Client: I want to understand the surface this nanobody covers before we discuss any substitutions. The target is an NR LBD domain-containing protein from Arthropoda, possibly one domain of a longer protein. Both chains are numbered sequentially from their first residue, so the nanobody positions don't follow an antibody numbering scheme.
Target sequence: MKLLQHSWSDKLVLDHLHHRIHNGLPDETQLNNGQVFNLLSLGLLGVPQLADYFNELQNKLQDLKFDMGDYVCMKFLILLNPDVRGIVNRKTVSDGHDNVQAAMLDYTLTCYPSVTEKFRRLVIILPEIHAMAARGEEHLYTKHVAGSAPTQTLLMEMLHAKRKV
Starting nanobody: EVQLAESGGGLVEPGGSLRLSCAASGRISSSYYMGWGRQAPGKQRELVATIFPKGKTYYVDSVKGRFTISRDNAKNTVYLQMNSLKPEDTAVYYCNALLVSVRRPPDDSWGQGTQVTVSS

Backbone model:
């Protein structure tokens, strides 16, 4: 549970990048309470530079021929983050993270030998995804504290849990 | 930041061997991907060998079976043993250190290079 609490927004950013690259569908997600979640809510309501940054990341991934196998591997790297505070079994999480890295390297070299250094170029995007997600979380929290955001959402419950030490 | 200094390059005849060393300033932890790249005249630099945090190694096909990468974390040093050298291995060889993080900007460092020349 703690892994998801600390990585949910990173995962959502990656999910939206994958969805937009491969489906061309709107990146809106309806929450259980009927509210709509999208990257425009993270970016345009107070951090308009996030829309440009999102497009930049999308272009980088497209240039690398980002596919389903890459997406699955990167999702697990995000979720199996051994640096998350309060992990009960840090060694198991760390070993899983290393195994996914090894599998991703093998996948990219086997399936995309013509994309120079694909593994390396993909994994250095992970902290850019985190930076975008962190700024979006900060924006949503700021709007919530000011009373401008929905008062009760799954997102706000997860944001409050993440900020609790 | 990691600063890297390569050594061990030189002139060798075809079929010969060289061992490159890469000394790091600062601490390279077992969490770093370490590697060797090379750049021949007029070509782009290519990564030819990588050693992963857990010790798994990977090589491009052109050097597989001839080159061996290893690391000694106690000495903060990475090695490239190059055997059965060919003229096409002639290049400047660069050491690389990459620290991948989900949350922090990556630490991607390269050394200044050491010349390897394979000529009769």
């Amino acid at each position: 549970m703690k892994l998801l609490q600390h990585s949910w927004s990173d995962k959502l950013v990656l999910d939206h990048l994958h969805h937009r690259i491969h489906n061309g569908l709107p990146d809106e997600t309806q929450l259980n309470n009927g509210q709509v979640f999208n990257l425009l809510s993270l970016g345009l309501l107070g951090v308009p530079q996030l829309a440009d940054y999102f497009n930049e990341l999308q272009n980088k991934l497209q240039d690398l021929k980002f596919d389903m196998g890459d997406y699955v591997c990167m999702k697990f790297l995000i979720l199996l983050n051994p640096d998350v505070r309060g992990i009960v079994n840090r060694k198991t999480v760390s070993d899983g993270h290393d195994n996914v890295q090894a599998a991703m390297l093998d996948y990219t070299l086997t399936c995309y030998p013509s994309v120079t250094e694909k593994f390396r170029r993909l994994v250095i995007i992970l902290p850019e995804i985190h930076a975008m997600a962190a700024r979006g979380e900060e924006h949503l929290y700021t709007k919530h504290v000011a009373g401008s955001a929905p008062t009760q959402t799954l997102l706000m419950e997860m944001l409050h849990a993440k900020r609790k030490v | 930041e990691v600063q890297l200094a390569e050594s061990g390059g030189g002139l060798v005849e075809p079929g010969g061997s060289l061992r490159l060393s890469c000394a790091a300033s600062g601490r390279i932890s077992s969490s770093y991907y370490m590697g060797w790249g090379r750049q021949a005249p007029g070509k782009q630099r290519e990564l030819v060998a990588t050693i992963f945090p857990k010790g798994k190694t990977y090589y491009v096909d052109s050097v597989k079976g001839r080159f061996t990468i290893s690391r000694d974390n106690a000495k903060n040093t990475v090695y490239l043993q190059m055997n059965s050298l060919k003229p096409e291995d002639t290049a400047v060889y660069y050491c690389n250190a990459l620290l991948v993080s989900v949350r922090r900007p990556p630490d991607d460092s390269w050394g200044q290079g050491t010349q390897v020349t394979v000529s009769s």

Consultant: The nanobody sits on a largely helical face with three kinds of ground. One stretch is acidic, with target residues D95 and D98, though K91 is close by. Next to it is a greasy strip, with A102, L105 and L109 on one side and F119, V123 and I124 on the other. The third part is mixed: D83, H130 and the exposed backbone of H6, with R120 as a positive charge nearer the greasy strip. In the starting design, binder residue K54 forms a salt bridge with D95, Y58 lies against L105 and L109, and D108 pairs with R120. The structures and the verdicts on binding are all computed, the verdicts from how well the predicted interfaces score, and none of it is measured.

Client: The first round is K54R/R103Y, one substitution in CDR2 and one in CDR3. Is tighter or looser binding predicted?

Consultant: Tighter, by a plain margin, so both substitutions carry forward into the baseline. R54 keeps the salt bridge with D95 and the contact with D98, though it also comes near the like charge of K91. At 103, the arginine hydrogen-bonds to the backbone of H6 and touches H130, with the positive K162 nearby. Y103 instead lies against N81, D83, V84 and H130. An aromatic, uncharged side chain plausibly suits that mixed patch better, but the two changes come together, so neither can claim the gain.

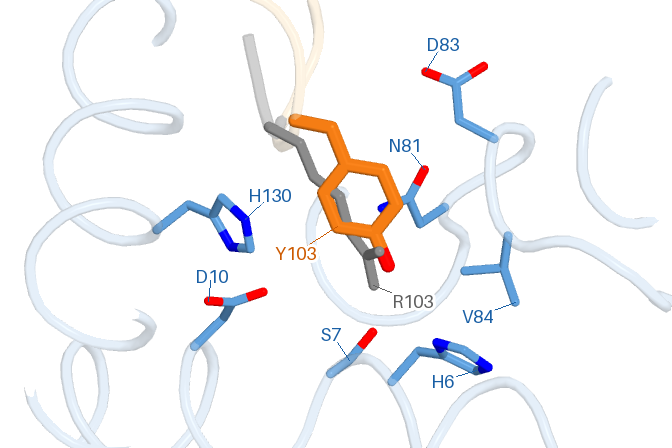
Close-up of R103Y, with the old side chain in gray, the new one in orange and target residues H6, S7, D10, N81, D83, V84 and H130 in blue. Dashes in these pictures mark polar contacts in a single prediction; a bond that most other predictions lack is treated as absent in the text.

Client: Next is Y58E, in CDR2. Can you tell me whether it is predicted to improve or worsen binding to the target?

Consultant: It worsens it, and by a large margin, so Y58 stays. The tyrosine rests on L105 and L109, two greasy target residues. E58 loses both and ends up near D106, which is also negative. Trading an aromatic ring for a charge that meets its own kind is the likely reason. Binder residue Y33 does pick up a hydrogen bond to Q101, but that evidently doesn't make up the loss in the prediction.

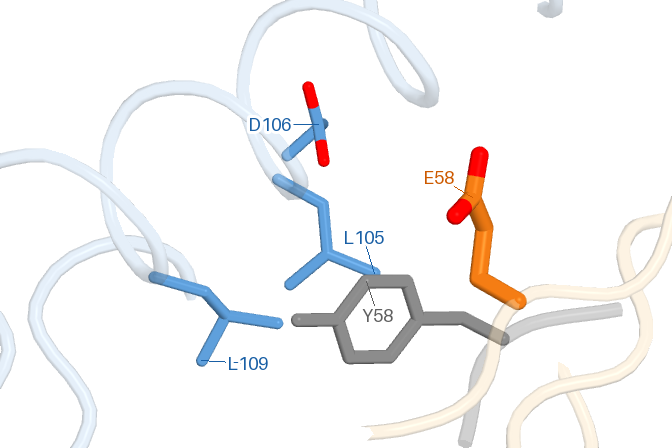
Close-up of Y58E, with target residues L105, D106 and L109.

Client: Then R104Q, in CDR3. Does this variant hold on to the target more tightly in the prediction?

Consultant: Seemingly not; its predicted grip stays similar, and the baseline keeps R104. The arginine makes a salt bridge with D83. Q104 has no charge to offer and keeps only a slight contact with D83 and P127. One would expect that to cost something, and the contacts don't show why it doesn't.

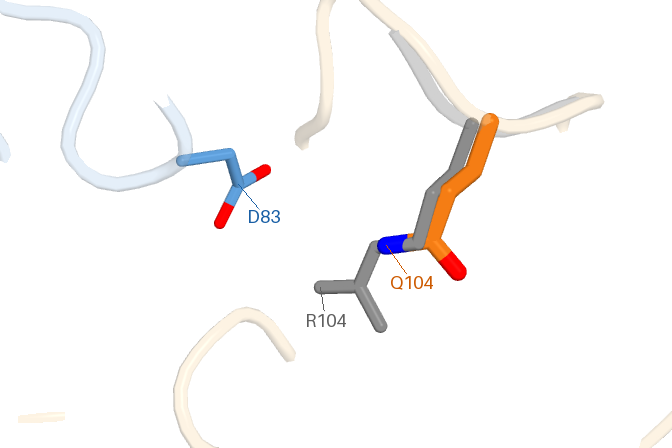
Close-up of R104Q, with target residue D83.

Client: What about T50F, in CDR2? Does it reduce the binder's predicted affinity for the target?

Consultant: Yes, predicted affinity falls a long way, and T50 stays. Both the threonine and the phenylalanine touch L105, so the greasy partner is not lost. What goes missing is elsewhere: L98 no longer reaches V123, and D108 loses its packing against R120. The likely reason is size, with a bulky ring at 50 disturbing its surroundings.

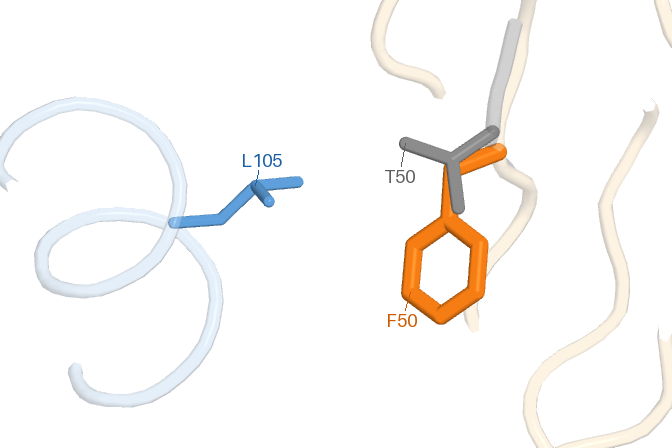
Close-up of T50F, with target residue L105.

Client: True or false: with K56I, also in CDR2, the binder is predicted to bind the target less well than the baseline.

Consultant: False; it is predicted to bind better, by a plain margin, and I56 joins the baseline. K56 lies against A102 and has no acidic partner there, whereas I56 lies against D98 and N99. Removing the lysine therefore gives up no salt bridge, which may be why the swap is affordable. Why a greasy side chain should actually gain beside two polar residues is not clear from the contacts. The substitution is made alone, though, so the predicted gain is its own.

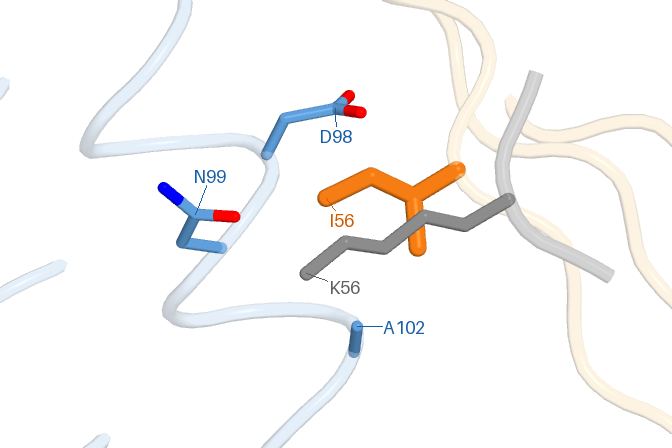
Close-up of K56I, with target residues D98, N99 and A102.

Client: Now P106V, in CDR3. Could it weaken the predicted interaction with the target?

Consultant: Yes, it likely weakens it, and the predicted drop is large, so P106 stays. The contacts at 106 itself are unchanged: proline and valine both touch I124 and P127. The visible loss is at a neighbor in the same loop, where S101 gives up its hydrogen bond to D83. That may be part of the cost, but it hardly accounts for all of it.

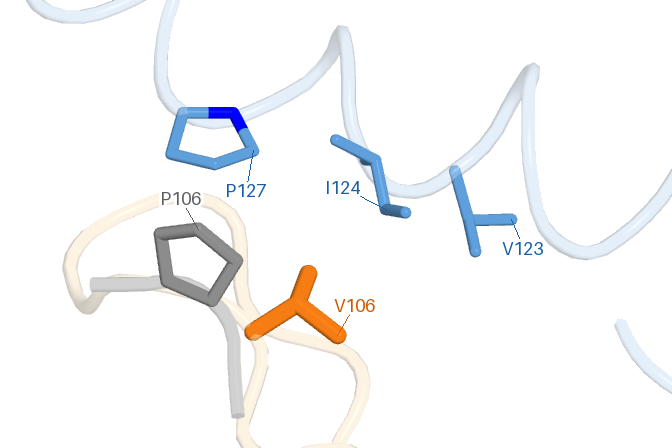
Close-up of P106V, with target residues V123, I124 and P127.

Client: The following round is Y33N, in CDR1. Is the predicted binding tighter or looser?

Consultant: Tighter, again by a plain margin, and N33 goes into the baseline. Y33 lies against F119, and the shorter, polar N33 makes a hydrogen bond to Q101 instead. Around it, F52 gains contact with D98 and V102 with N81, while T50 and F52 both let go of L105. A polar side chain matched to a polar partner is a reasonable explanation, and this substitution too stands alone.

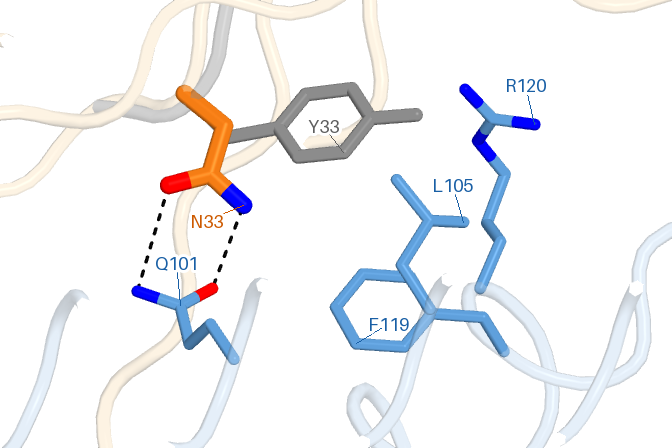
Close-up of Y33N, with target residues Q101, L105, F119 and R120.

Client: On that new baseline, S29T/P106V pairs a CDR1 substitution with the CDR3 one from before. Is it predicted to improve or worsen binding?

Consultant: Neither; it looks neutral in the prediction, and the baseline stands. Neither S29 nor T29 has a steady contact with the target. V106 keeps I124 but loses P127, V102 loses N81, and V100 gains H97. The steep drop seen earlier with P106V does not return. This baseline carries N33, and here S101 keeps its hydrogen bond to D83, which may be why.

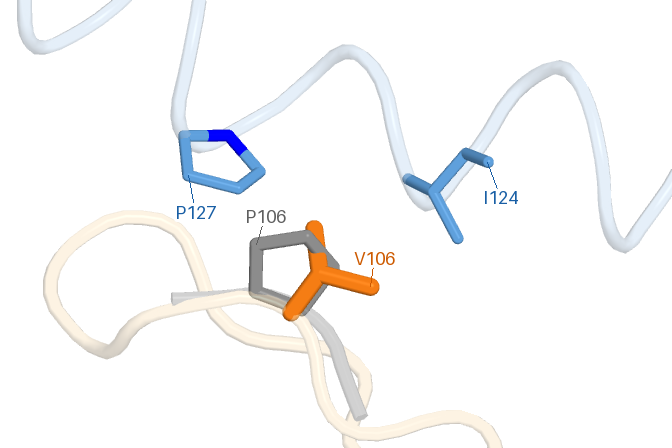
Close-up of P106V from this pair, with target residues I124 and P127.

Client: Take S29T by itself. Does that variant hold on more tightly in the prediction?

Consultant: Seemingly not; the predicted grip is about the same, and S29 remains. Serine and threonine are both small and polar, and neither has a steady contact with the target, so there is little for the exchange to alter.

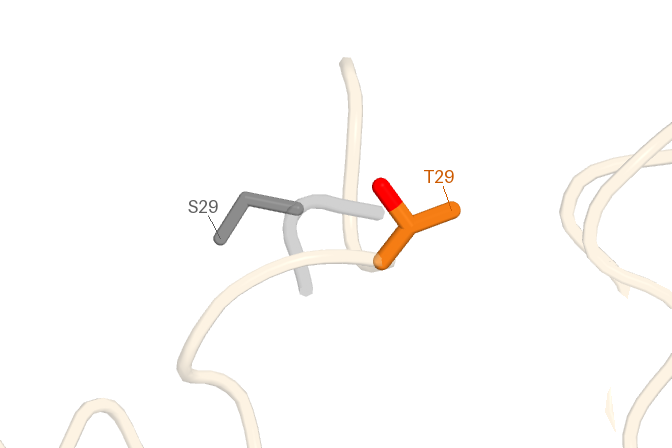
Close-up of S29T, with no target residue near enough to be drawn.

Client: And Y32F/P106V, which joins a CDR1 substitution to the valine at 106? Does it reduce predicted affinity?

Consultant: No, predicted affinity seems steady, and neither substitution is kept. Position 32 has no steady target contact as tyrosine or as phenylalanine, so the lost hydroxyl had no partner on the target. V106 again holds I124 without P127, and V102 again loses N81.

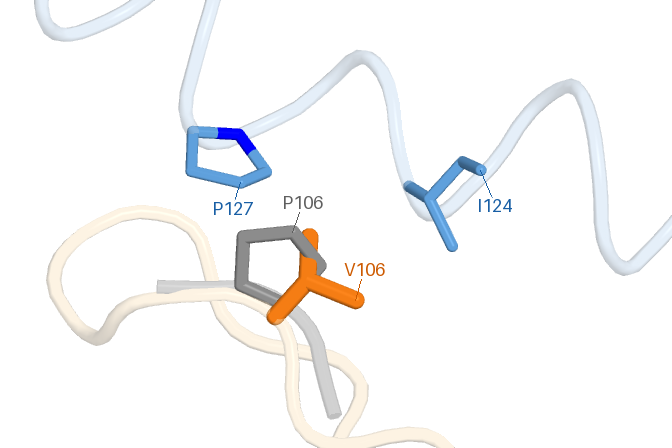
Close-up of P106V from this pair, with target residues I124 and P127.

Client: True or false: with S29T/M34L, both in CDR1, the binder is predicted to fall short of the baseline.

Consultant: False; it is predicted to bind just as well, though no better, so the baseline is unchanged. Neither position has a steady contact with the target before or after. M34 and L34 are both greasy and of similar size, so a quiet result is unsurprising.

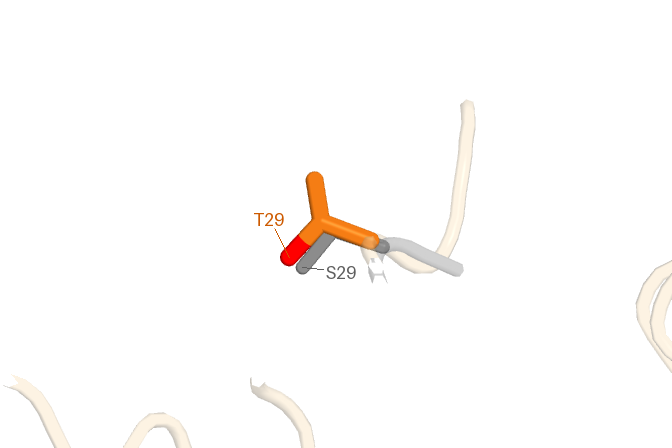
Close-up of S29T from this pair, with no target residue near enough to be drawn.

Client: P106V alone, now on the baseline with N33. Could it weaken the predicted interaction?

Consultant: Unlikely; it should stay similar, and P106 is retained. V106 keeps I124 and loses P127, and V102 loses N81. This isolates the substitution: the same change that is predicted to be costly with Y33 is predicted to be neutral with N33. The verdict on 106 therefore depends on the rest of the binder, and S101 keeping its bond to D83 is again the most visible difference.

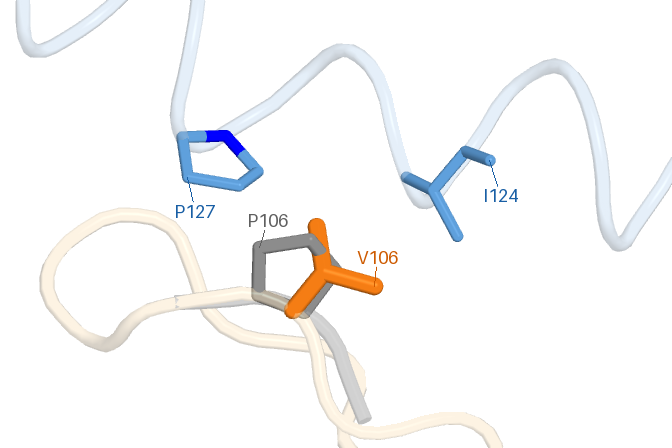
Close-up of P106V made alone, with target residues I124 and P127.

Client: M34L alone, then. Tighter or looser, by prediction?

Consultant: Neither, really, so M34 stays. With no steady target contact on either side of the change, one greasy side chain simply replaces another away from the interface.

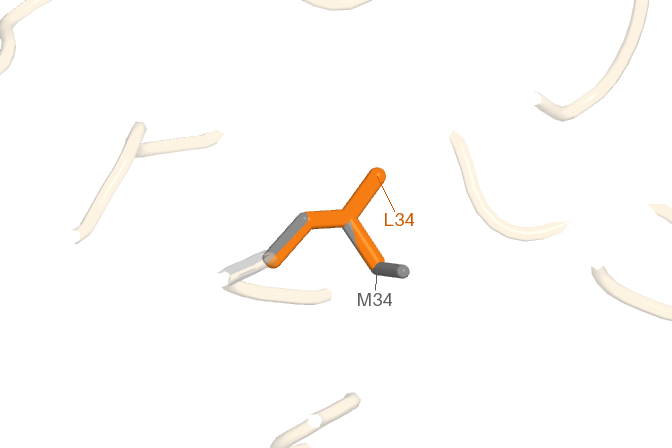
Close-up of M34L, with no target residue near enough to be drawn.

Client: Y103I returns to a CDR3 position that has already changed once. Is it predicted to improve or worsen binding?

Consultant: Neither; the prediction is neutral, and Y103 stays. The tyrosine touches N81, D83, V84 and H130, while I103 keeps only D83 and H130. V102 also loses N81, and W110 loses R120. So many lost contacts might be expected to show, and nothing in the contacts explains why they don't. It does suggest that the ring is not essential at 103.

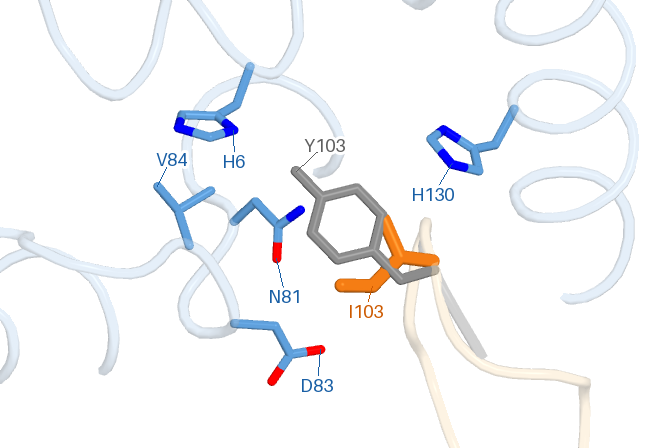
Close-up of Y103I, with target residues H6, N81, D83, V84 and H130.

Client: Does the N96D variant, in CDR3, hold on to the target more tightly in the prediction?

Consultant: Seemingly not; its predicted grip stays similar, and N96 is kept. N96 has a hydrogen bond to R120, and D96 turns that into a salt bridge. On paper that is an upgrade, but D108 already pairs with R120, so a second negative charge may add little.

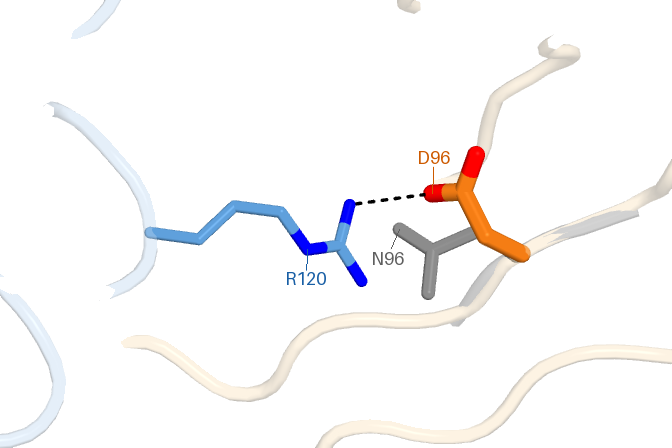
Close-up of N96D, with target residue R120.

Client: And F52R/Y103H, one substitution in CDR2 and one in CDR3? Does it reduce predicted affinity?

Consultant: Yes, predicted affinity drops plainly, and neither substitution is kept. R52 touches the same D98, Q101 and A102 as F52, with no salt bridge to show for its charge. H103 gains a hydrogen bond to N81 and keeps H130, but loses D83 and V84. Elsewhere, Y58 loses its hydrogen bond to D106 and S101 loses the one to D83. Those losses may explain the drop, but the pair can't be split to say which change is to blame.

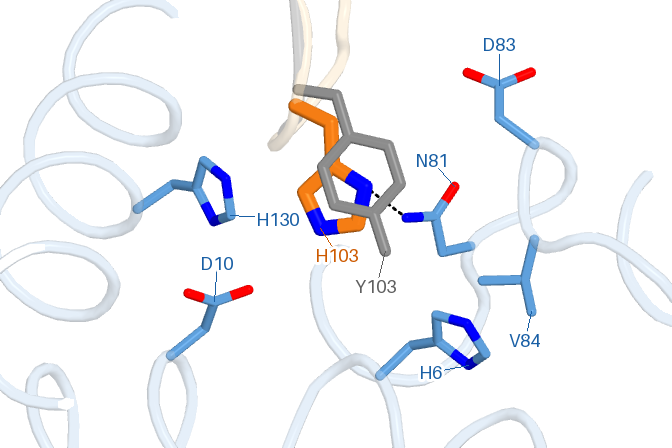
Close-up of Y103H from this pair, with target residues H6, D10, N81, D83, V84 and H130.

Client: So which design comes out on top?

Consultant: The one with N33, which no later round displaces. It carries four substitutions from the start, Y33N/K54R/K56I/R103Y, and is predicted to bind far better than the starting nanobody.
Best design: EVQLAESGGGLVEPGGSLRLSCAASGRISSSYNMGWGRQAPGKQRELVATIFPRGITYYVDSVKGRFTISRDNAKNTVYLQMNSLKPEDTAVYYCNALLVSVYRPPDDSWGQGTQVTVSS

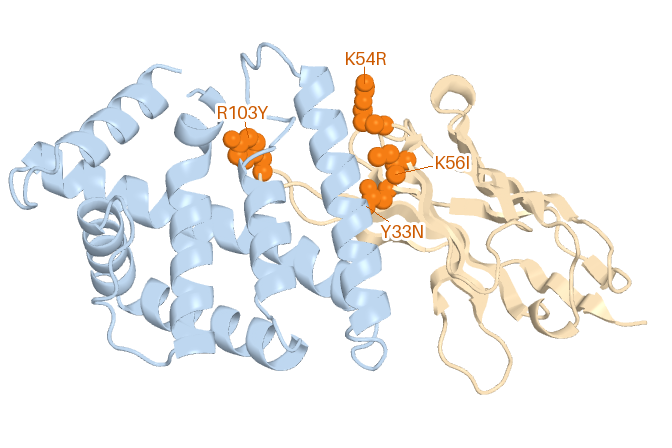
The whole final complex, with the target in pale blue, the binder in pale orange and the side chains that differ from the start as orange spheres.

Client: What does this target want from a binder, then?

Consultant: The predictions favor a binder that matches each part of the surface in kind. Against L105 and L109, they favor an aromatic side chain at 58 and disfavor a negative one, which meets D106. At 50, next to L105, they favor a small residue over a bulky ring. Facing D95 and D98, a positive charge at 54 makes the salt bridge as lysine or arginine; arginine's advantage is unproven, since it arrived together with Y103. At 56, isoleucine is favored over lysine, and at 33, asparagine facing Q101 is favored over tyrosine.

In CDR3, D108 answers R120, and 96 can be asparagine or aspartate. Position 103 does well as tyrosine or isoleucine beside D83 and H130, while histidine is in doubt because it was only tried along with F52R. Keeping the S101 bond to D83 looks wise, as several of the weaker variants lose it. Position 104 tolerates glutamine, and 106 accepts valine only in some contexts, so proline is the safer choice there. Positions 29 and 34 touch nothing steadily and change little, and 32 looks similar, though it was only tried alongside P106V. Effort is better spent on the residues that meet the target.